Side-chain changes in a minibinder for an actinomycete AMP-binding enzyme

The target was an AMP-binding enzyme from Actinomycetes, possibly a single domain of the protein, and the binder was a helical minibinder of 72 residues.

Target sequence: MRLVDRIKDLIKSGGEWISSVQLEAAILTHPDVEQVVVVARDDPRWVERPVAFVVLREHAAVTAEQLREHAAQQVASWWLPDEFVLVDAIPTTGTGKASKEALRRSLRSA

Starting binder sequence: HNYLVRLLRKILYKAVRMLFGKEPESEINSLYREIDEMSEEELREVVEELREYLRESGVFEKALREAKKEMQ

Predicted structure:
């Protein structure tokens, strides 16, 4: 993986740098999670805060609160996403990869 | 004995420590190995891109300053 790409996946929050990649990995360990993408949302106090977009496996019954509790066992409390957004699908680019840009854009208009 | 290559590497090492300092040491060392494997041309390209990307945070200027001190 290119160093520049790793740096661009960091979320600048309250004077700390949060790894969106490590958050995604932590959340993905939950057996009910099919896909997860973590992006930064602009925050007036902390500059940026993480938000997780999660696609659950078919027939999954897990709640956003349970996903948060799962992630809390694996990452520091400051790293926990402010919100877990359960979605049917995550937007893709022309290459079929998850589009973090589209997700970030959706947060700015909400 | 290439001063520029050594300086560029040290800038990147300092930046990695500043940005990823809370990650496990094995992950930090993996990033250091990526830096060690870069050619001079790759180092120049990466440093230039990061100079622009990290400009407003002050991370690049601090990494540059610390790398220069360590070259003494």
């Amino acid at each position: 993986m290119r160093l520049v790409d790793r740096i661009k996946d960091l979320i600048k929050s309250g004077g700390e740098w949060i790894s969106s990649v490590q958050l995604e990995a932590a959340i993905l360990t939950h057996p009910d999670v099919e896909q997860v993408v973590v992006v930064a949302r602009d925050d007036p106090r902390w500059v940026e805060r993480p938000v997780a977009f999660v696609v659950l496996r078919e027939h999954a019954a897990v709640t956003a609160e349970q996903l948060r509790e799962h992630a809390a066992q694996q990452v520091a409390s400051w790293w926990l996403p402010d919100e877990f957004v359960l979605v049917d699908a995550i937007p893709t680019t022309g290459t079929g990869k998850a589009s973090k840009e589209a997700l970030r854009r959706s947060l700015r208009s909400a | 004995h290439n001063y520029l290559v050594r300086l560029l590497r040290k800038i990147l090492y300092k930046a990695v420590r500043m940005l990823f300092g809370k990650e496990p040491e094995s992950e930090i060392n993996s990033l250091y190995r990526e830096i060690d494997e870069m050619s001079e041309e790759e180092l120049r390209e990466v440093v230039e891109e990061l100079r622009e990307y990290l400009r407003e945070s002050g991370v690049f200027e601090k990494a540059l300053r610390e790398a220069k001190k360590e070259m003494q």

The site on the target comprised Met1 in a loop; Arg2, Leu3, Val4, Arg6, Ile7, Lys8, Gln22 and Trp79 in helices; and Leu10, Lys12, Glu16, Trp17, Ser19, Val47 and Glu48 in strands. All structures and binding outcomes here were predictions, with no affinity measurements behind them. Each variant was made from, and compared with, the current lead, initially the starting binder.

Variant 1. The binder received p.Lys22Glu/p.Leu31Val/p.Glu34Leu. Its loop residue Lys22 had formed a salt bridge with target Glu16. In helix 2, Leu31 had grazed target Leu3 and Arg6, and Glu34 target Met1, Arg2 and Leu3. The changes were predicted to diminish binding greatly and were dropped. No reliable complex emerged. Placing Glu22 near target Glu16 may have turned attraction into repulsion, although this change was not isolated.

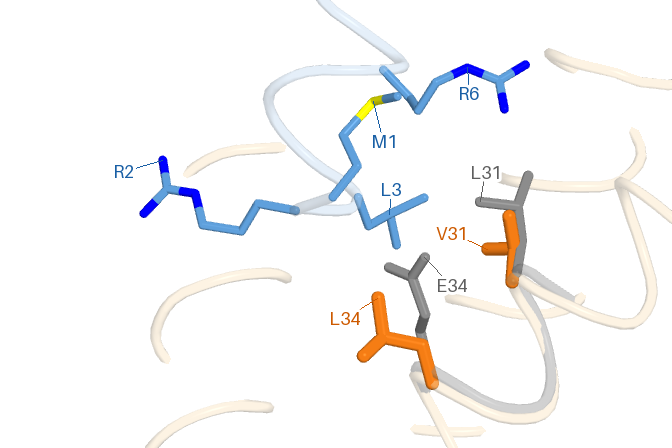
The changes p.Leu31Val/p.Glu34Leu, laid onto the earlier pose near target Met1, Arg2, Leu3 and Arg6, with old side chains gray, new ones orange and target residues blue. Here and below, any dashes link polar atoms that lie close in one sampled model; the description keeps to bonds found in a majority of the models.

Variant 2. Next came p.Leu19Ala/p.Glu23Ala/p.Tyr53Phe. Leu19, in helix 1, had rested on target Ile7, Leu10 and Trp17. Glu23, in the loop, had made a salt bridge with target Arg6 and a hydrogen bond to Gln22, while Tyr53, in helix 3, had lain against target Ile7 and Lys8. Predicted to bind far more weakly, the variant was discarded. Its position on the target was uncertain; losing hydrophobic bulk and polar groups together plausibly left too little to hold it.

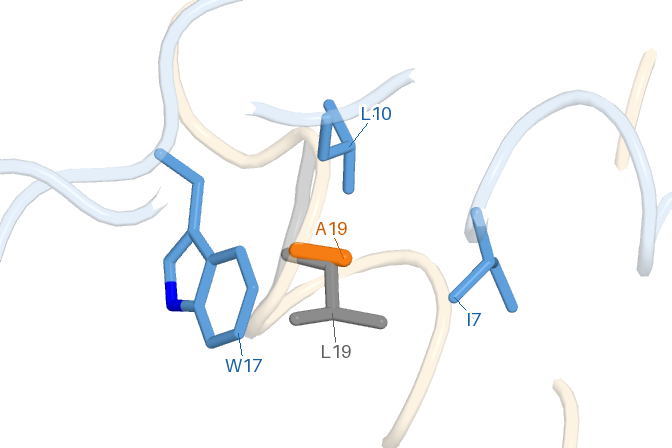
The change p.Leu19Ala, superimposed on the earlier pose beside target Ile7, Leu10 and Trp17.

Variant 3. In p.Leu19Pro/p.Glu23Gln/p.Asn29Ala, the same Leu19 and Glu23 were replaced, along with Asn29 of helix 2, which had no lasting target contact. This combination was predicted to be severely damaging and was not kept. It could not be placed with confidence. Proline lacks a backbone amide hydrogen and may have distorted helix 1 where it met the target's hydrophobic patch.

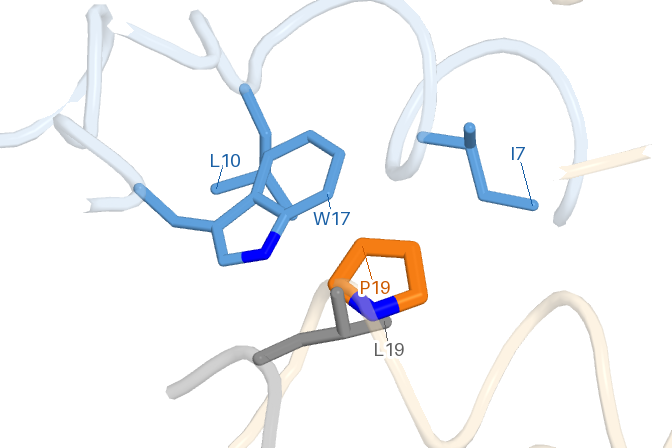
The change p.Leu19Pro with target Ile7, Leu10 and Trp17.

Variant 4. The single change p.Val59Leu altered a helix 4 residue that had only brushed target Trp17. The variant was predicted to bind worse and was set aside. No dependable pose was obtained, so contacts could not explain why a slightly longer side chain was unfavorable.

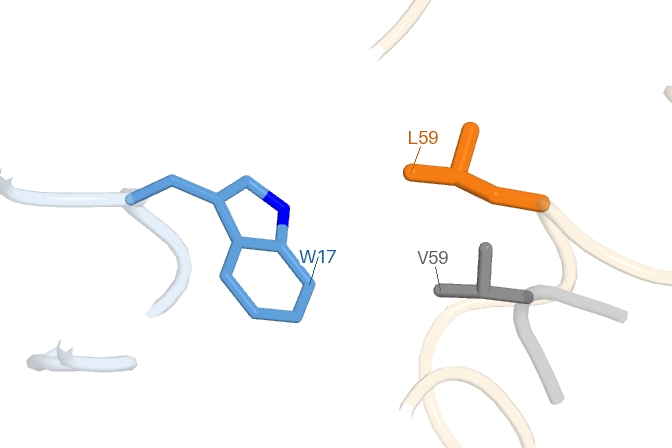
The change p.Val59Leu beside target Trp17.

Variant 5. With p.Leu19Met/p.Glu23His/p.Leu31Tyr, the changes fell on the leucine covering target Ile7, Leu10 and Trp17, the glutamate bonded to Arg6 and Gln22, and the leucine grazing Leu3 and Arg6. They were predicted to boost binding, and the variant became the current lead. Met19 retained the hydrophobic contacts. His23 gave up the salt bridge but hydrogen-bonded to target Gln22 and leaned on Trp79, while Tyr31 settled against target Leu3 and Arg6. The two rings probably offered broader packing, though no change could be credited separately.

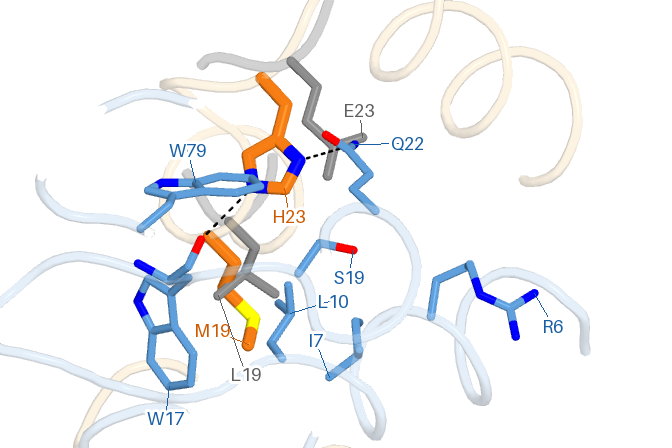
The changes p.Leu19Met/p.Glu23His with target Arg6, Ile7, Leu10, Trp17, Ser19, Gln22 and Trp79.

Variant 6. The set p.Met19Ala/p.His23Ala/p.Ser57Asp replaced the newly installed Met19 and His23, as well as Ser57 of helix 3, which had lain against target Lys12 and Trp17. The variant was predicted to bind much worse and was rejected. It yielded no trustworthy complex. The alanines presumably left the target's hydrophobic patch and Trp79 poorly covered, and the effect of Asp57 could not be separated.

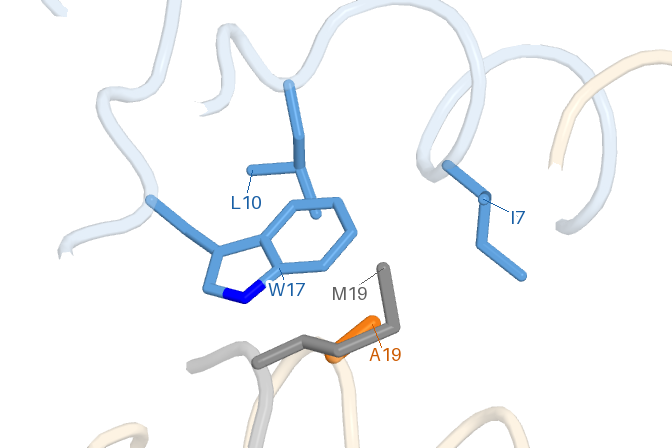
The change p.Met19Ala facing target Ile7, Leu10 and Trp17.

Variant 7. Before p.His23Gln/p.Ile35Leu/p.Val46Trp, His23 had engaged target Gln22 and Trp79, Ile35 of helix 2 had touched target Leu3, and Val46 of helix 3 had touched target Val4. The changes were predicted to diminish binding sharply, and the current lead stood. The binding arrangement was unresolved. Loss of the histidine ring or crowding by the large tryptophan could have been responsible.

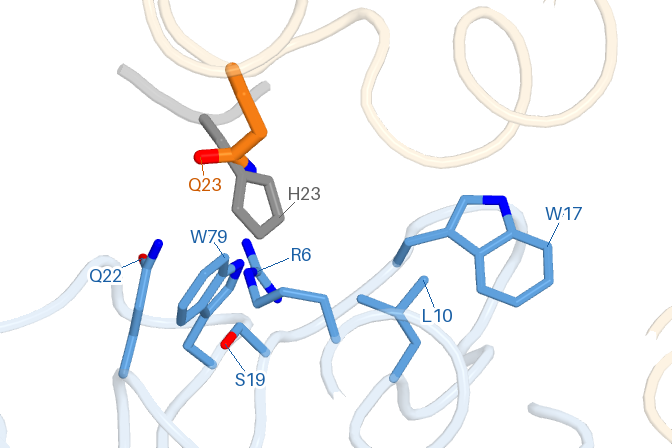
The change p.His23Gln among target Arg6, Leu10, Trp17, Ser19, Gln22 and Trp79.

Variant 8. The changes p.Tyr31Val/p.Leu50Ile/p.Val59Ile affected Tyr31, on target Leu3 and Arg6; Leu50 of helix 3, on target Ile7; and Val59, now resting on target Trp17. They were predicted to be highly damaging and were abandoned. Ile50 met target Val4 and Ile7, and Ile59 stayed on Trp17, but Val31 reached only Leu3. Binder Glu34 gained a salt bridge to target Arg6, while Val16 left target Leu3 and His23 lost its bond to Gln22. The missing tyrosine ring may have helped unsettle the interface.

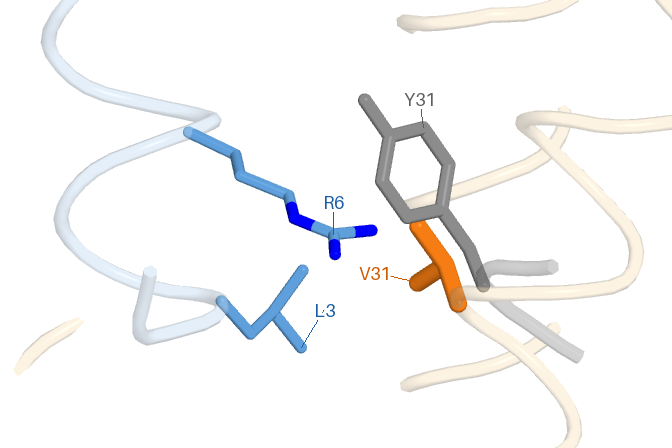
The change p.Tyr31Val near target Leu3 and Arg6.

Variant 9. On its own, p.Pro24Ser replaced a loop proline that had made glancing contact with target Gln22. The variant was predicted to bind more tightly and became the current lead. Ser24 had no persistent target contact, so direct interactions did not explain the gain. A freer backbone may have helped neighboring His23, which now hydrogen-bonded to the backbone of target Trp17.

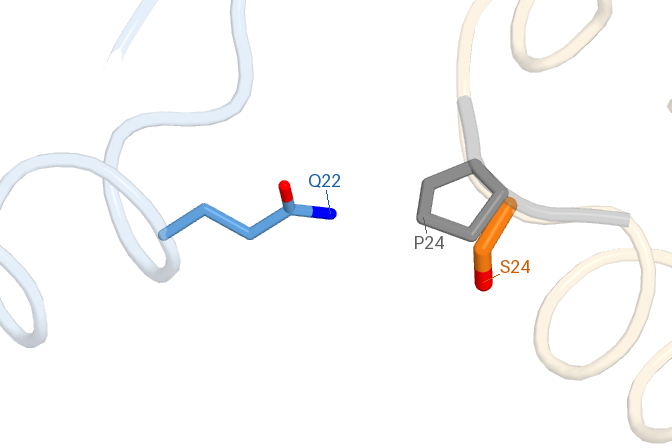
The change p.Pro24Ser near target Gln22.

Variant 10. The change p.Val46Ala shortened the side chain that had rested on target Val4. It was predicted to diminish binding greatly and was not adopted. Ala46 scarcely reached Val4. Binder Glu34 and Glu49 formed salt bridges with target Arg6 and Arg2, respectively, but Phe20 left target Arg6, and Glu34 and Met38 left target Met1. In this background, the smaller residue apparently let the interface shift unfavorably.

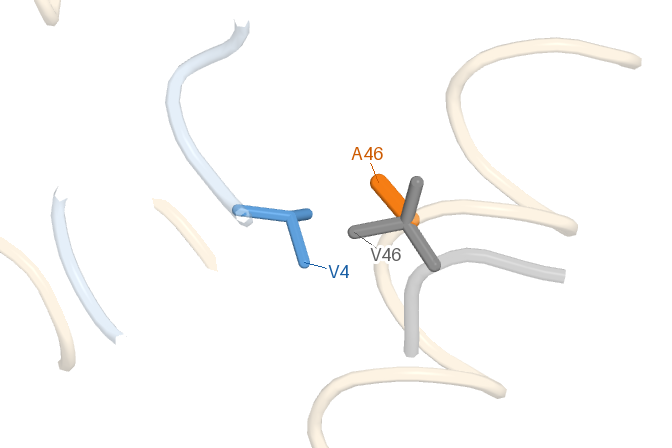
The change p.Val46Ala opposite target Val4.

Variant 11. In p.Gly21Lys/p.Val46Ala/p.Ser57Tyr, the loop residue Gly21 had lacked a regular target contact, Val46 had met target Val4, and Ser57 had met target Trp17. The variant was predicted to bind more weakly and was dropped. Lys21 found no partner and Ala46 only skimmed Val4, which binder Glu49 and Leu50 now contacted. Tyr57 spread over target Lys12, Trp17 and Glu48 and hydrogen-bonded to Glu48. This may have softened the loss seen with Ala46 alone, although Glu49 also came near the like-charged target Asp5.

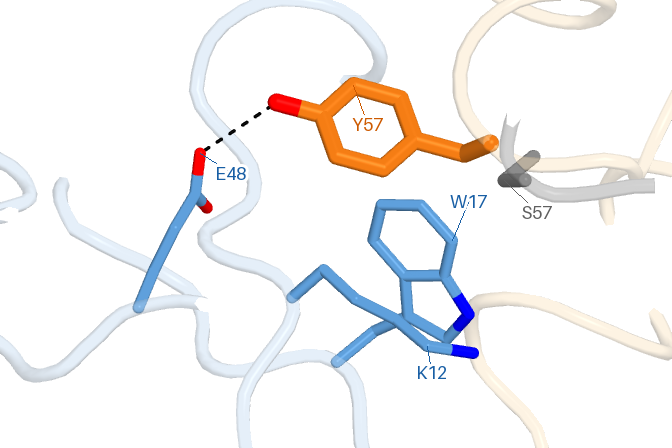
The change p.Ser57Tyr with target Lys12, Trp17 and Glu48.

Variant 12. The combination p.His23Ala/p.Ile28Tyr/p.Val46Glu replaced His23, which had engaged the target's Trp17 backbone and Trp79; Ile28 of helix 2, which had no stable target contact; and Val46, on target Val4. Predicted to bind far worse, it was discarded. Glu46 lay against target Arg2 and Val4, forming a salt bridge with the first and a backbone hydrogen bond with the second. Neither Ala23 nor Tyr28 held the target, and binder Tyr31 left target Arg6. The new polar bonds seemingly could not offset these losses.

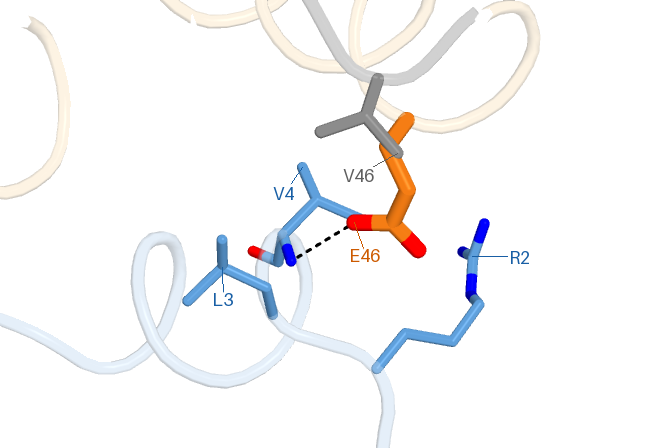
The change p.Val46Glu beside target Arg2, Leu3 and Val4.

Variant 13. Here p.Gly21Lys was tested alone, at a loop position without sustained target contact. It was predicted to be damaging, and the current lead was retained. Lys21 also stayed clear of the target, leaving contacts uninformative. Glycine may have allowed a backbone turn that lysine adopted less readily.

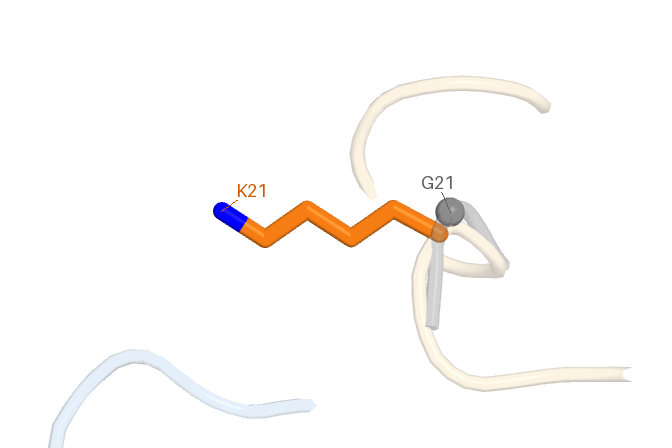
The change p.Gly21Lys, with no target residue near enough to be drawn.

Variant 14. In p.Ala15Leu/p.Val46Ala/p.Ser57Tyr, Ala15 of helix 1 had made no consistent target contact, while Val46 and Ser57 had touched target Val4 and Trp17, respectively. The set was predicted to be advantageous, and the variant became the current lead. Tyr57 again covered target Lys12, Trp17 and Glu48, bonding to Glu48 as suits a ring bearing a hydroxyl. Binder Glu49 and Leu50 met target Val4, which Ala46 hardly touched, and Tyr53 left target Ile7. Unlike variant 11, this design kept Gly21 and carried Leu15, which stayed off the target but may have steadied the fold. Ala46 was thus acceptable in this company, though not shown to help.

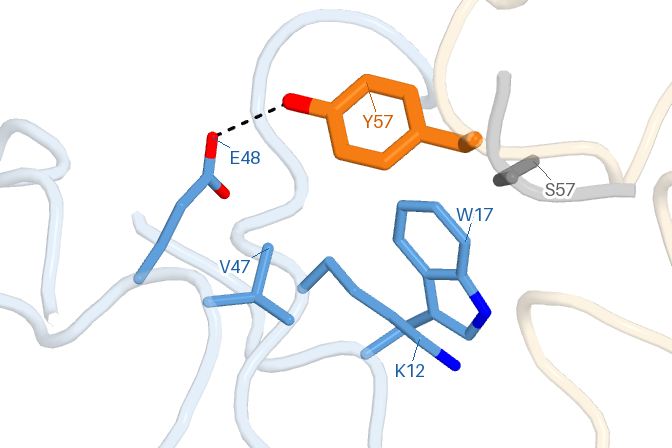
The change p.Ser57Tyr among target Lys12, Trp17, Val47 and Glu48.

Variant 15. Ahead of p.His23Asp/p.Ser30Thr/p.Ala46Gly, His23 had bonded to the target's Trp17 backbone and rested on Ser19 and Trp79. Ser30 of helix 2 had grazed target Arg2, and Ala46 target Val4. The variant was predicted to bind much more weakly and was rejected. Asp23 merely brushed target Gln22, Thr30 had no steady partner, and Gly46 remained marginal at Val4. Binder Glu27 also lost its hydrogen bond to target Gln22. Losing the histidine's contacts was a likely cause, and glycine may have loosened helix 3.

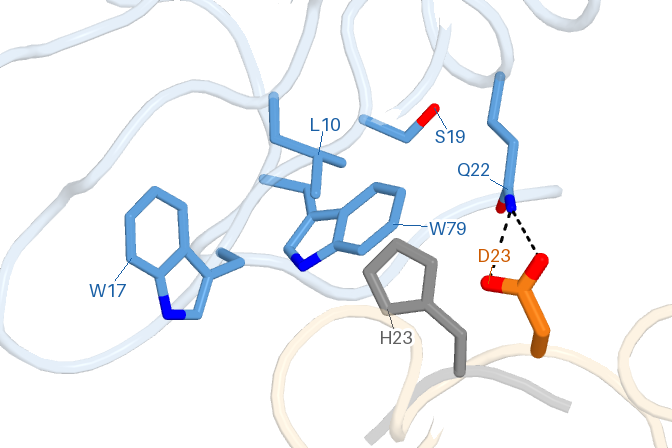
The change p.His23Asp with target Leu10, Trp17, Ser19, Gln22 and Trp79.

Variant 16. The changes p.Phe20Val/p.Glu27Ala/p.Glu49Tyr replaced Phe20 of helix 1, on target Arg6, Ile7 and Leu10; Glu27 of helix 2, bonded to target Gln22; and Glu49 of helix 3, on target Val4 and Lys8 and salt-bridged to the latter. They were predicted to diminish binding and were not kept. Val20 reached only target Leu10, and Ala27 just skimmed Arg6. Tyr49 preserved the packing but exchanged the salt bridge for a hydrogen bond. Reduced hydrophobic coverage and charge pairing probably outweighed the new bonds from binder Ser30 and Glu34 to target Arg6.

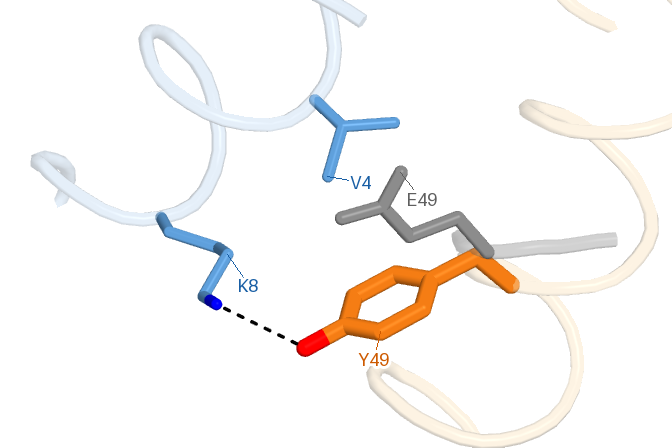
The change p.Glu49Tyr against target Val4 and Lys8.

The best design overall was variant 14, carrying p.Ala15Leu/p.Leu19Met/p.Glu23His/p.Pro24Ser/p.Leu31Tyr/p.Val46Ala/p.Ser57Tyr. It was predicted to bind far better than the starting binder, with a confidently modelled interface.

Final binder sequence: HNYLVRLLRKILYKLVRMMFGKHSESEINSYYREIDEMSEEELREAVEELREYLREYGVFEKALREAKKEMQ

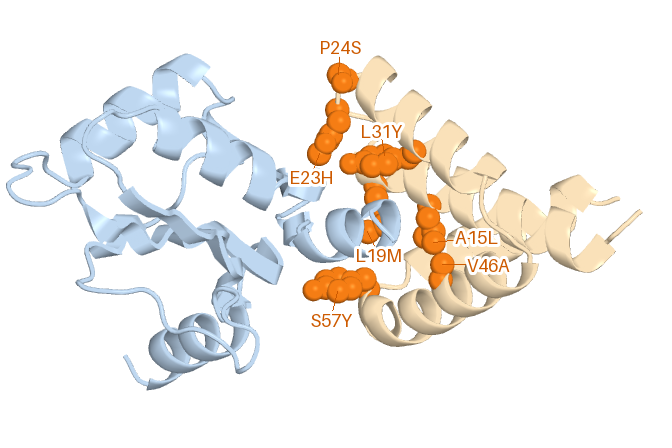
The whole final complex, with the target pale blue, the binder pale orange and side chains differing from the start as orange spheres.

For this target, the predictions favored broad hydrophobic coverage. Binder Met19 and Phe20 covered target Ile7 and Leu10, with Leu50 and Leu54 also on Ile7; Val16, Tyr31 and Ile35 surrounded target Leu3; and Met19, Tyr57 and Val59 met target Trp17. They also favored side chains that could both pack and form polar bonds: His23 at target Trp79 and the Trp17 backbone, Tyr57 at target Glu48, Tyr53 and Glu49 at target Lys8, and Glu34 at the backbone of target Arg2 and Leu3. Binder Glu27 added a hydrogen bond to target Gln22. In the loop, glycine was preferred to lysine at position 21, and serine to proline at 24.

The predictions argued against leucine at binder position 59 and against alanine at 46 without accompanying changes. On the less certain evidence of combined changes, they also disfavored shrinking residues 19, 20 or 31, replacing His23 with alanine, glutamine or aspartate, and putting glutamate at 22. New salt bridges appeared in several variants predicted to bind worse, so they seemed a poor substitute for preserved packing.